# Mutating a minibinder against a DUF3347 domain-containing protein

The target is a DUF3347 domain-containing protein from Algoriphagus sp.

Target sequence: GMAMPVSNTSATASPELISQDAKNELKPLFDSYFELKDALTKDELTASLSSAGKMQSIISKVDMSKFKGESHMSWMRYEDNLKTHLDKFVEQKSLEEVRKSFLNISDEMVAMAEKFHPYPSKIFVQHCPMADSNRGADWLSLEEKIVNPYFGEAMLTCGEVTKTIQN

Starting minibinder sequence: GLSPAEREARRFKRYRRYWHRFRALKKRAKARPEAVTDEDLDDLLAEVEAQPIETEEDAEFKAMMREKIEELREEIRRRKRAQQ

Co-folded model of the target and the binder:
Amino acid sequence: GMAMPVSNTSATASPELISQDAKNELKPLFDSYFELKDALTKDELTASLSSAGKMQSIISKVDMSKFKGESHMSWMRYEDNLKTHLDKFVEQKSLEEVRKSFLNISDEMVAMAEKFHPYPSKIFVQHCPMADSNRGADWLSLEEKIVNPYFGEAMLTCGEVTKTIQN
Amino acid sequence: GLSPAEREARRFKRYRRYWHRFRALKKRAKARPEAVTDEDLDDLLAEVEAQPIETEEDAEFKAMMREKIEELREEIRRRKRAQQ
């Protein structure tokens, strides 16, 4: 019997951009980012500081030898930038201040998600055009529903999904 | 001779060593910008630039280190001016 060429349609799916081992290294980082984002959607400063500290610990434990070639260089950049912004985040004393650092953290997490496609389920890039003094700001979410981390209760539903990322 | 996998492992181990040295300088400068001099940065950069380019990854690593070291130099200079 003739073999079905259905494999070509499966081959048009996104090829693996980093190894499964590398994805396993990054999952806890993304999980802690979602905790951080959720704390900010609820205007919970203390919880956000705790989640940022967890992210710092997780980043320090990522085994960069799991990344190869170009992805190794990309991870070094993301690691350095994330550490810089998280170090600033954990020293802040107000929601207004931490949300400025969160914007920079989110930019790195969005870029990493787009570069590596690391998370096992769909994640959504979301955007509020009014955030950051109407310059706009992005974040990642596990849900399509908009719950805004930059405004919290003040403007909880400001935003839209701009991209869906799947492994 | 070394296998391709062994050569790759040694290459990434070298990259990690230079990266950790850069991160140590950055941490020191964060605590006190006067603790990191242009000479400290020049020395690290010179060691990185002296590495042979045997693969495209070597060239990419050198470019990344050059970029990051210059970013740190600029940040230190901005902080020293802010202290005056």

All structures and binding outcomes described here are computed predictions, not experimental measurements.

1. Modeling suggests that E8Y+W19V+K30R loosens binding relative to the starting design, the first parent. In the parent, binder Trp19 lies against target Met64, Met76 and Asp80 and hydrogen-bonds to Glu79, while binder Lys30 pairs with target Asp87 and Glu91. The mutant cannot be placed reliably. Valine probably fills too little of the tryptophan's space, although the other mutations may contribute.

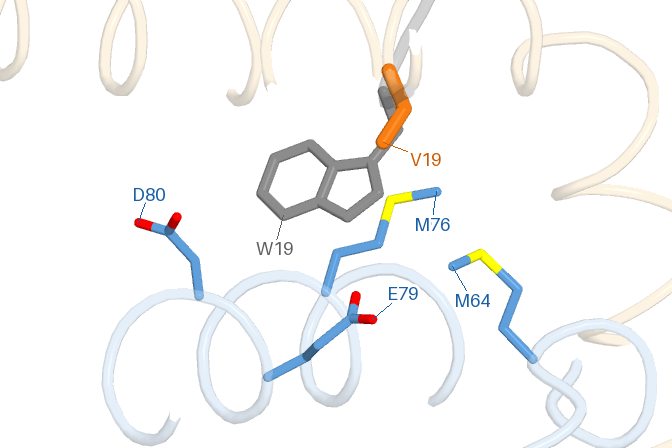
W19V laid onto the parent's pose, with the old side chain gray, the new one orange, and target Met64, Met76, Glu79 and Asp80 blue. Here and below, any dashes link polar atoms that lie close in one sampled model; some don't hold up in repeat predictions, and the text doesn't count them.

2. Grafting F12Q+Y15V+E60M onto the parent leaves its predicted grip about the same. Binder Gln12 only grazes target Lys68 and His72, where phenylalanine rested, and binder Val15 keeps target His72 while trading Met73 for Met76. Binder Met60 settles against target Glu70 and Met73, which glutamate hardly reached. Losses and gains may cancel, and the parent is retained.

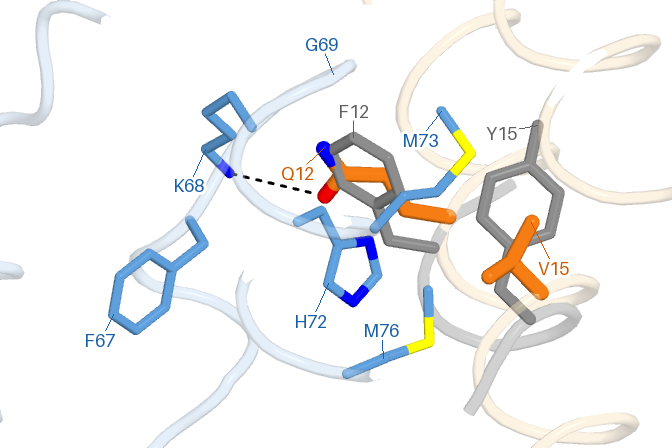
F12Q+Y15V beside target Phe67, Lys68, Gly69, His72, Met73 and Met76.

3. In silico, the affinity of R16M+F22Y+R23L declines. The parent's Arg16 touches target Met64, and its Arg23 forms a salt bridge with target Asp80, which its Phe22 only brushes. No dependable binding mode emerges for the mutant. Leucine cannot supply the salt bridge, a plausible cost that this combination does not isolate.

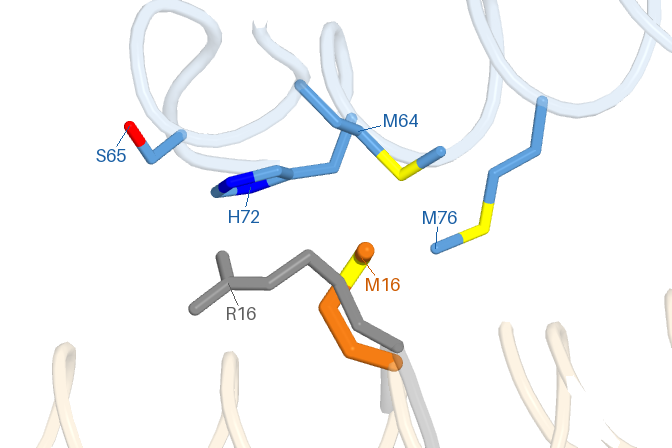
R16M beside target Met64, Ser65, His72 and Met76.

4. In the M64D mutant, predicted recognition of the target is poorer. The binder's Met64, on helix 3, normally nestles against target Met73, Met76 and Arg77. Aspartate leaves the complex uncertain, probably because a short, charged side chain suits two methionines badly, even with an arginine nearby.

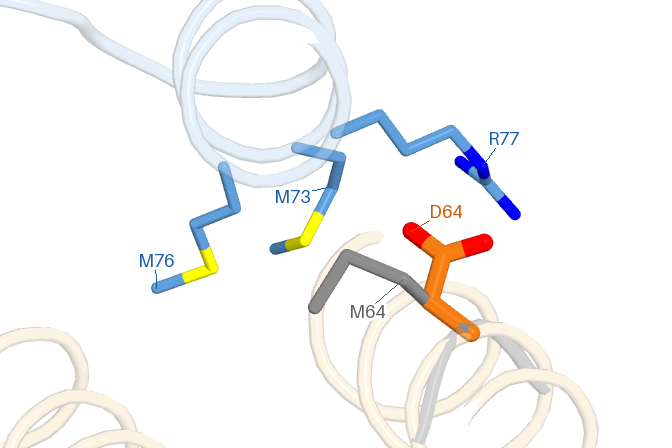
M64D laid onto the parent's pose near target Met73, Met76 and Arg77.

5. W19N reduces predicted engagement of the target. Asparagine can form hydrogen bonds, but it lacks the broad ring that binder Trp19 extends from helix 1 across target Met64 and Met76. The mutant finds no convincing placement, which suggests that this large nonpolar surface matters.

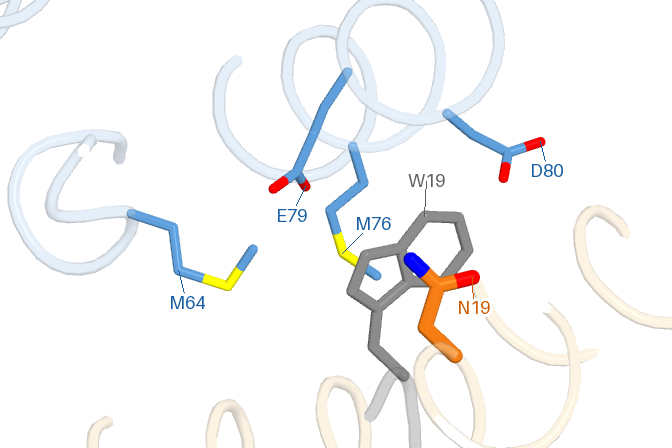
W19N beside target Met64, Met76, Glu79 and Asp80.

6. Calculations on E8D+R16D+K68W suggest poorer binding. The parent's Lys68 lies along target Arg77, pairs with Asp80 and hydrogen-bonds to Asn81. Tryptophan removes that positive charge, while aspartate reverses the charge at binder position 16. Either could hurt, as could shortening binder Glu8, but the new contacts cannot be assigned.

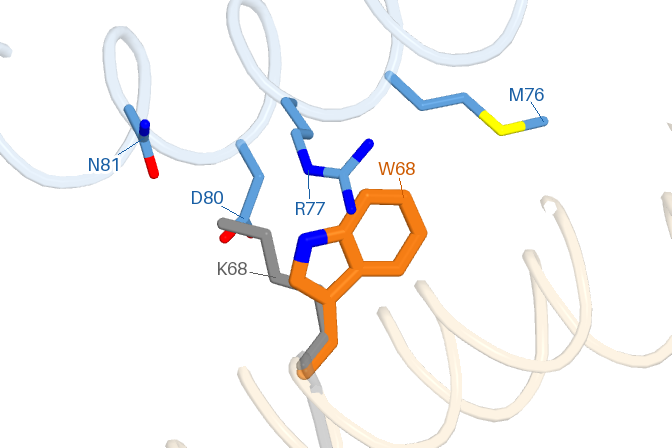
K68W laid onto the parent's pose near target Met76, Arg77, Asp80 and Asn81.

7. Modeling indicates that F12V+R16L+F61L loosens binding. In the parent, Phe12 covers target Lys68 and His72, and Phe61 covers target Met73 and Met76. The mutant's position is unresolved. Smaller aliphatic groups may replace these rings poorly, though their effect cannot be separated from the loss of binder Arg16.

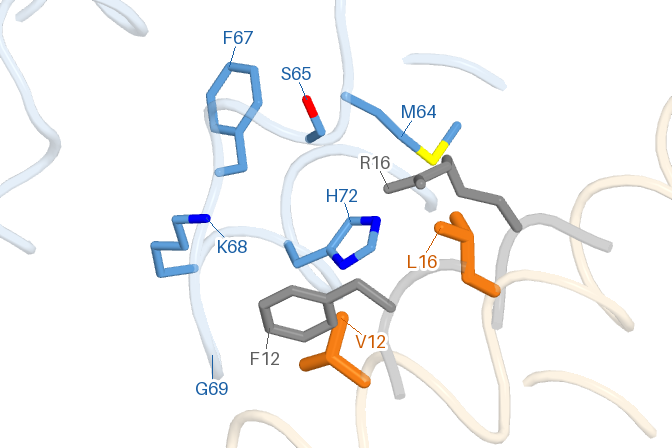
F12V+R16L beside target Met64, Ser65, Phe67, Lys68, Gly69 and His72.

8. Introducing R23K+K26N+E67R weakens the predicted grip. The parent's Arg23 and Lys26 both pair with target Asp80, and its Glu67 pairs with target Arg77. No trustworthy complex results, perhaps because asparagine withdraws a charge from the first site while arginine brings a repelling charge to the second.

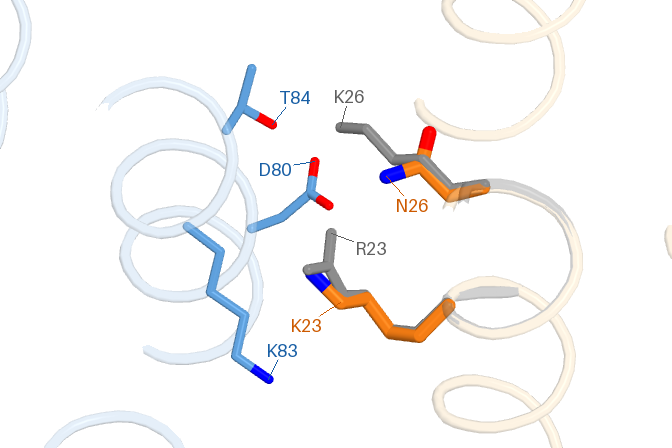
R23K+K26N laid onto the parent's pose near target Asp80, Lys83 and Thr84.

9. The computed affinity of F12T+E57I+F61T falls below the parent's. Isoleucine cannot reproduce the hydrogen bond from binder Glu57 to the backbone of target Gly69, and the threonines offer less surface than the rings that met target His72, Met73 and Met76. With no reliable geometry for the mutant, these remain possible explanations.

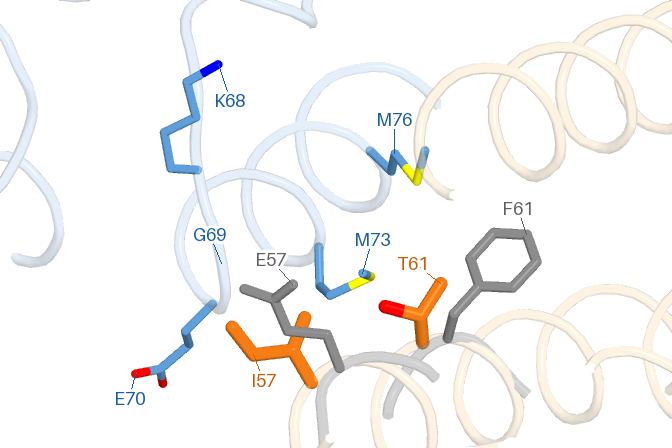
E57I+F61T laid onto the parent's pose near target Lys68, Gly69, Glu70, Met73 and Met76.

10. With R16Y+W19H+K26Q, predicted recognition is poorer, so the starting design remains the parent. Histidine is smaller and more polar than binder Trp19, and glutamine cannot keep the salt bridge from binder Lys26 to target Asp80. The mutant's contacts are uncertain, and any of the three mutations may be responsible.

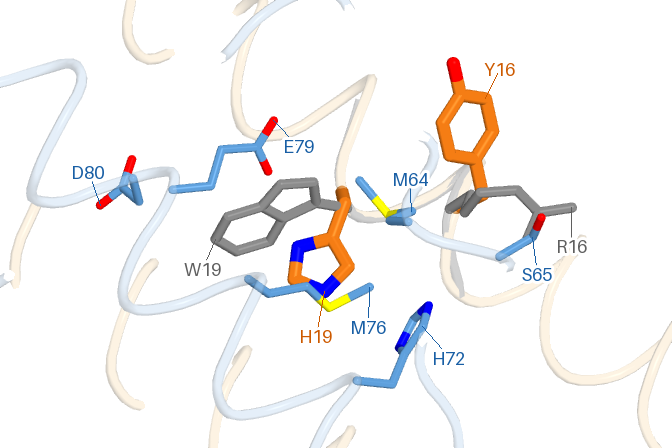
R16Y+W19H laid onto the parent's pose near target Met64, Ser65, His72, Met76, Glu79 and Asp80.

11. K30F+E57Q+K68R greatly improves predicted engagement, and this mutant becomes the parent. Binder Phe30 rests on target Thr84, giving up lysine's salt bridges, and binder Gln57 loses the hydrogen bond to target Gly69. Binder Arg68 keeps the links to target Asp80 and Asn81, despite lying near the like charge of Arg77. Elsewhere, binder Arg16 gains packing and a hydrogen bond with target His72 as binder Tyr15 leaves it, and binder Phe12 shifts from target Lys68 to Gly69. Arginine's branched polar tip or this resettling of helix 1 may help, but the contacts do not clearly explain so large a gain, and no single mutation can take the credit.

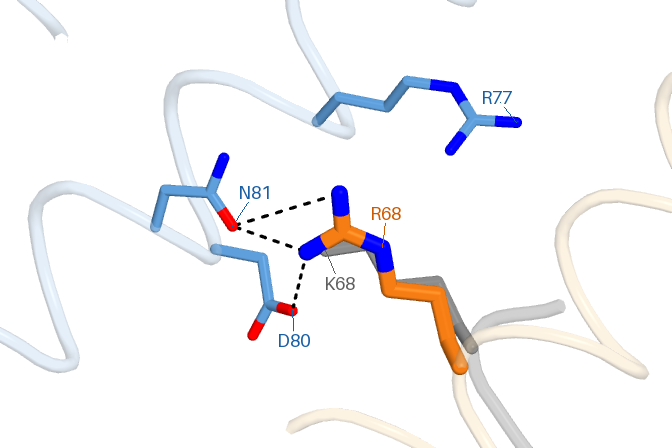
K68R beside target Arg77, Asp80 and Asn81.

12. Calculations on W19V+F22Y+M64F suggest far poorer binding than in the new parent. Binder Trp19 and Met64 both contact target Met76, and the mutant shrinks the first while making the second bulkier and stiffer. It has no well-defined placement. The result fits the earlier losses on replacing Trp19, so it says little about phenylalanine alone at position 64.

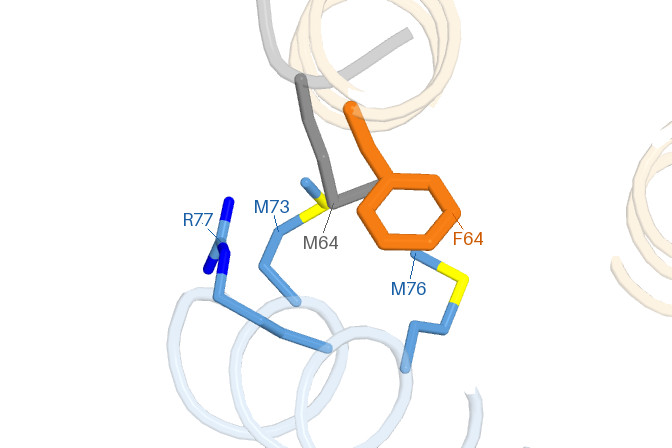
M64F beside target Met73, Met76 and Arg77.

13. The modeled complex suggests that R16Y greatly loosens binding. Binder Arg16 reaches target Met64, Ser65 and His72, hydrogen-bonding to the last, whereas tyrosine retains only Met64. Binder Arg68 also loses its packing against target Arg77, and new contacts from binder Phe12 and Gln57 to the target's Lys68 and Gly69 evidently do not compensate. Arginine's flexible reach and polar tip appear important here.

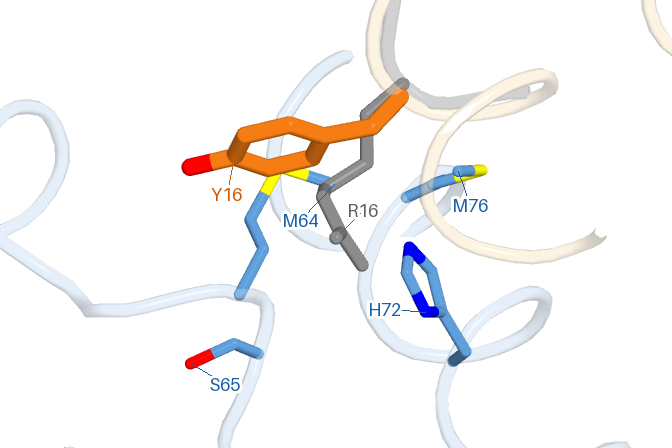
R16Y beside target Met64, Ser65, His72 and Met76.

14. Placing E8T on the parent sharply weakens its predicted grip. Binder Glu8 only skims target Gly69, so its contacts do not explain the size of the loss, and the mutant cannot be positioned with confidence. Threonine's shorter reach or lower tendency to form a helix may contribute.

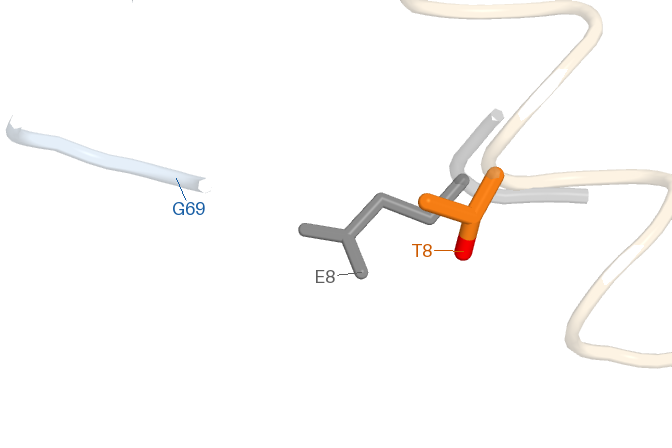
E8T laid onto the parent's pose near target Gly69.

15. In silico, the affinity of K26Y drops far below the parent's. Binder Lys26 forms a salt bridge with target Asp80 and a hydrogen bond with Thr84. The mutant yields no credible complex, probably because a rigid, neutral ring cannot serve these partners as a flexible, charged amine does.

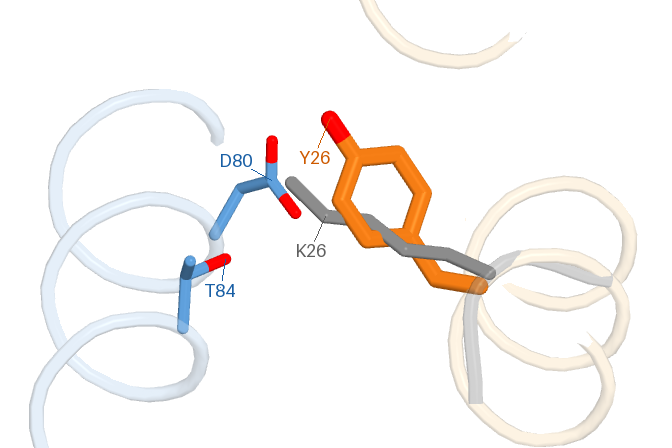
K26Y laid onto the parent's pose near target Asp80 and Thr84.

16. In the F12H mutant, predicted recognition improves, and the mutation is kept. Binder His12 preserves phenylalanine's contacts with target Gly69 and His72 and adds Lys68. Binder Glu8 now hydrogen-bonds to the backbone of target Gly69, binder Glu60 meets target Met73, and the charge of binder Arg23 no longer crowds that of target Lys83. A smaller, polar ring may seat helix 1 better against this loop.

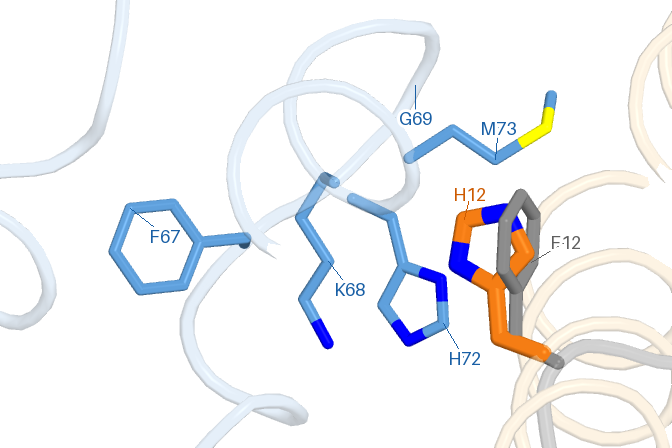
F12H beside target Phe67, Lys68, Gly69, His72 and Met73.

The best design carries F12H+K30F+E57Q+K68R. It is predicted to bind far better than the starting design, and its interface is modeled with confidence.

Final sequence: GLSPAEREARRHKRYRRYWHRFRALKKRAFARPEAVTDEDLDDLLAEVEAQPIETEQDAEFKAMMRERIEELREEIRRRKRAQQ

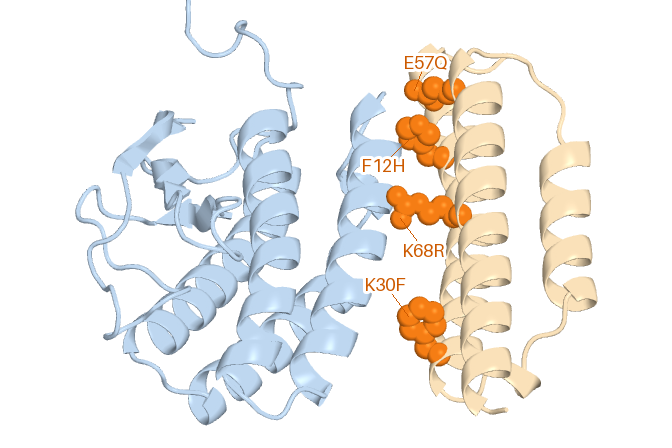
The final complex, with the target pale blue, the binder pale orange and the side chains that differ from the start as orange spheres.

The predictions favor a binder that covers the target's Met64, Met73 and Met76 with large nonpolar side chains, here Trp19 from helix 1 and Phe61 and Met64 from helix 3. Beside this patch, they favor positive charges around target Asp80, supplied by binder Arg23, Lys26 and Arg68. Near target Gly69 and His72, they favor glutamate at binder position 8, histidine at 12 and arginine at 16. Binder Phe30, Gln57 and Arg68 are supported only as a set.

The single mutations argue against a small polar residue at binder position 19, an acid at 64, tyrosine at 16 or 26, and threonine at 8. Replacing binder Arg23 or Phe61 is also disfavored, although that evidence comes only from combined mutations.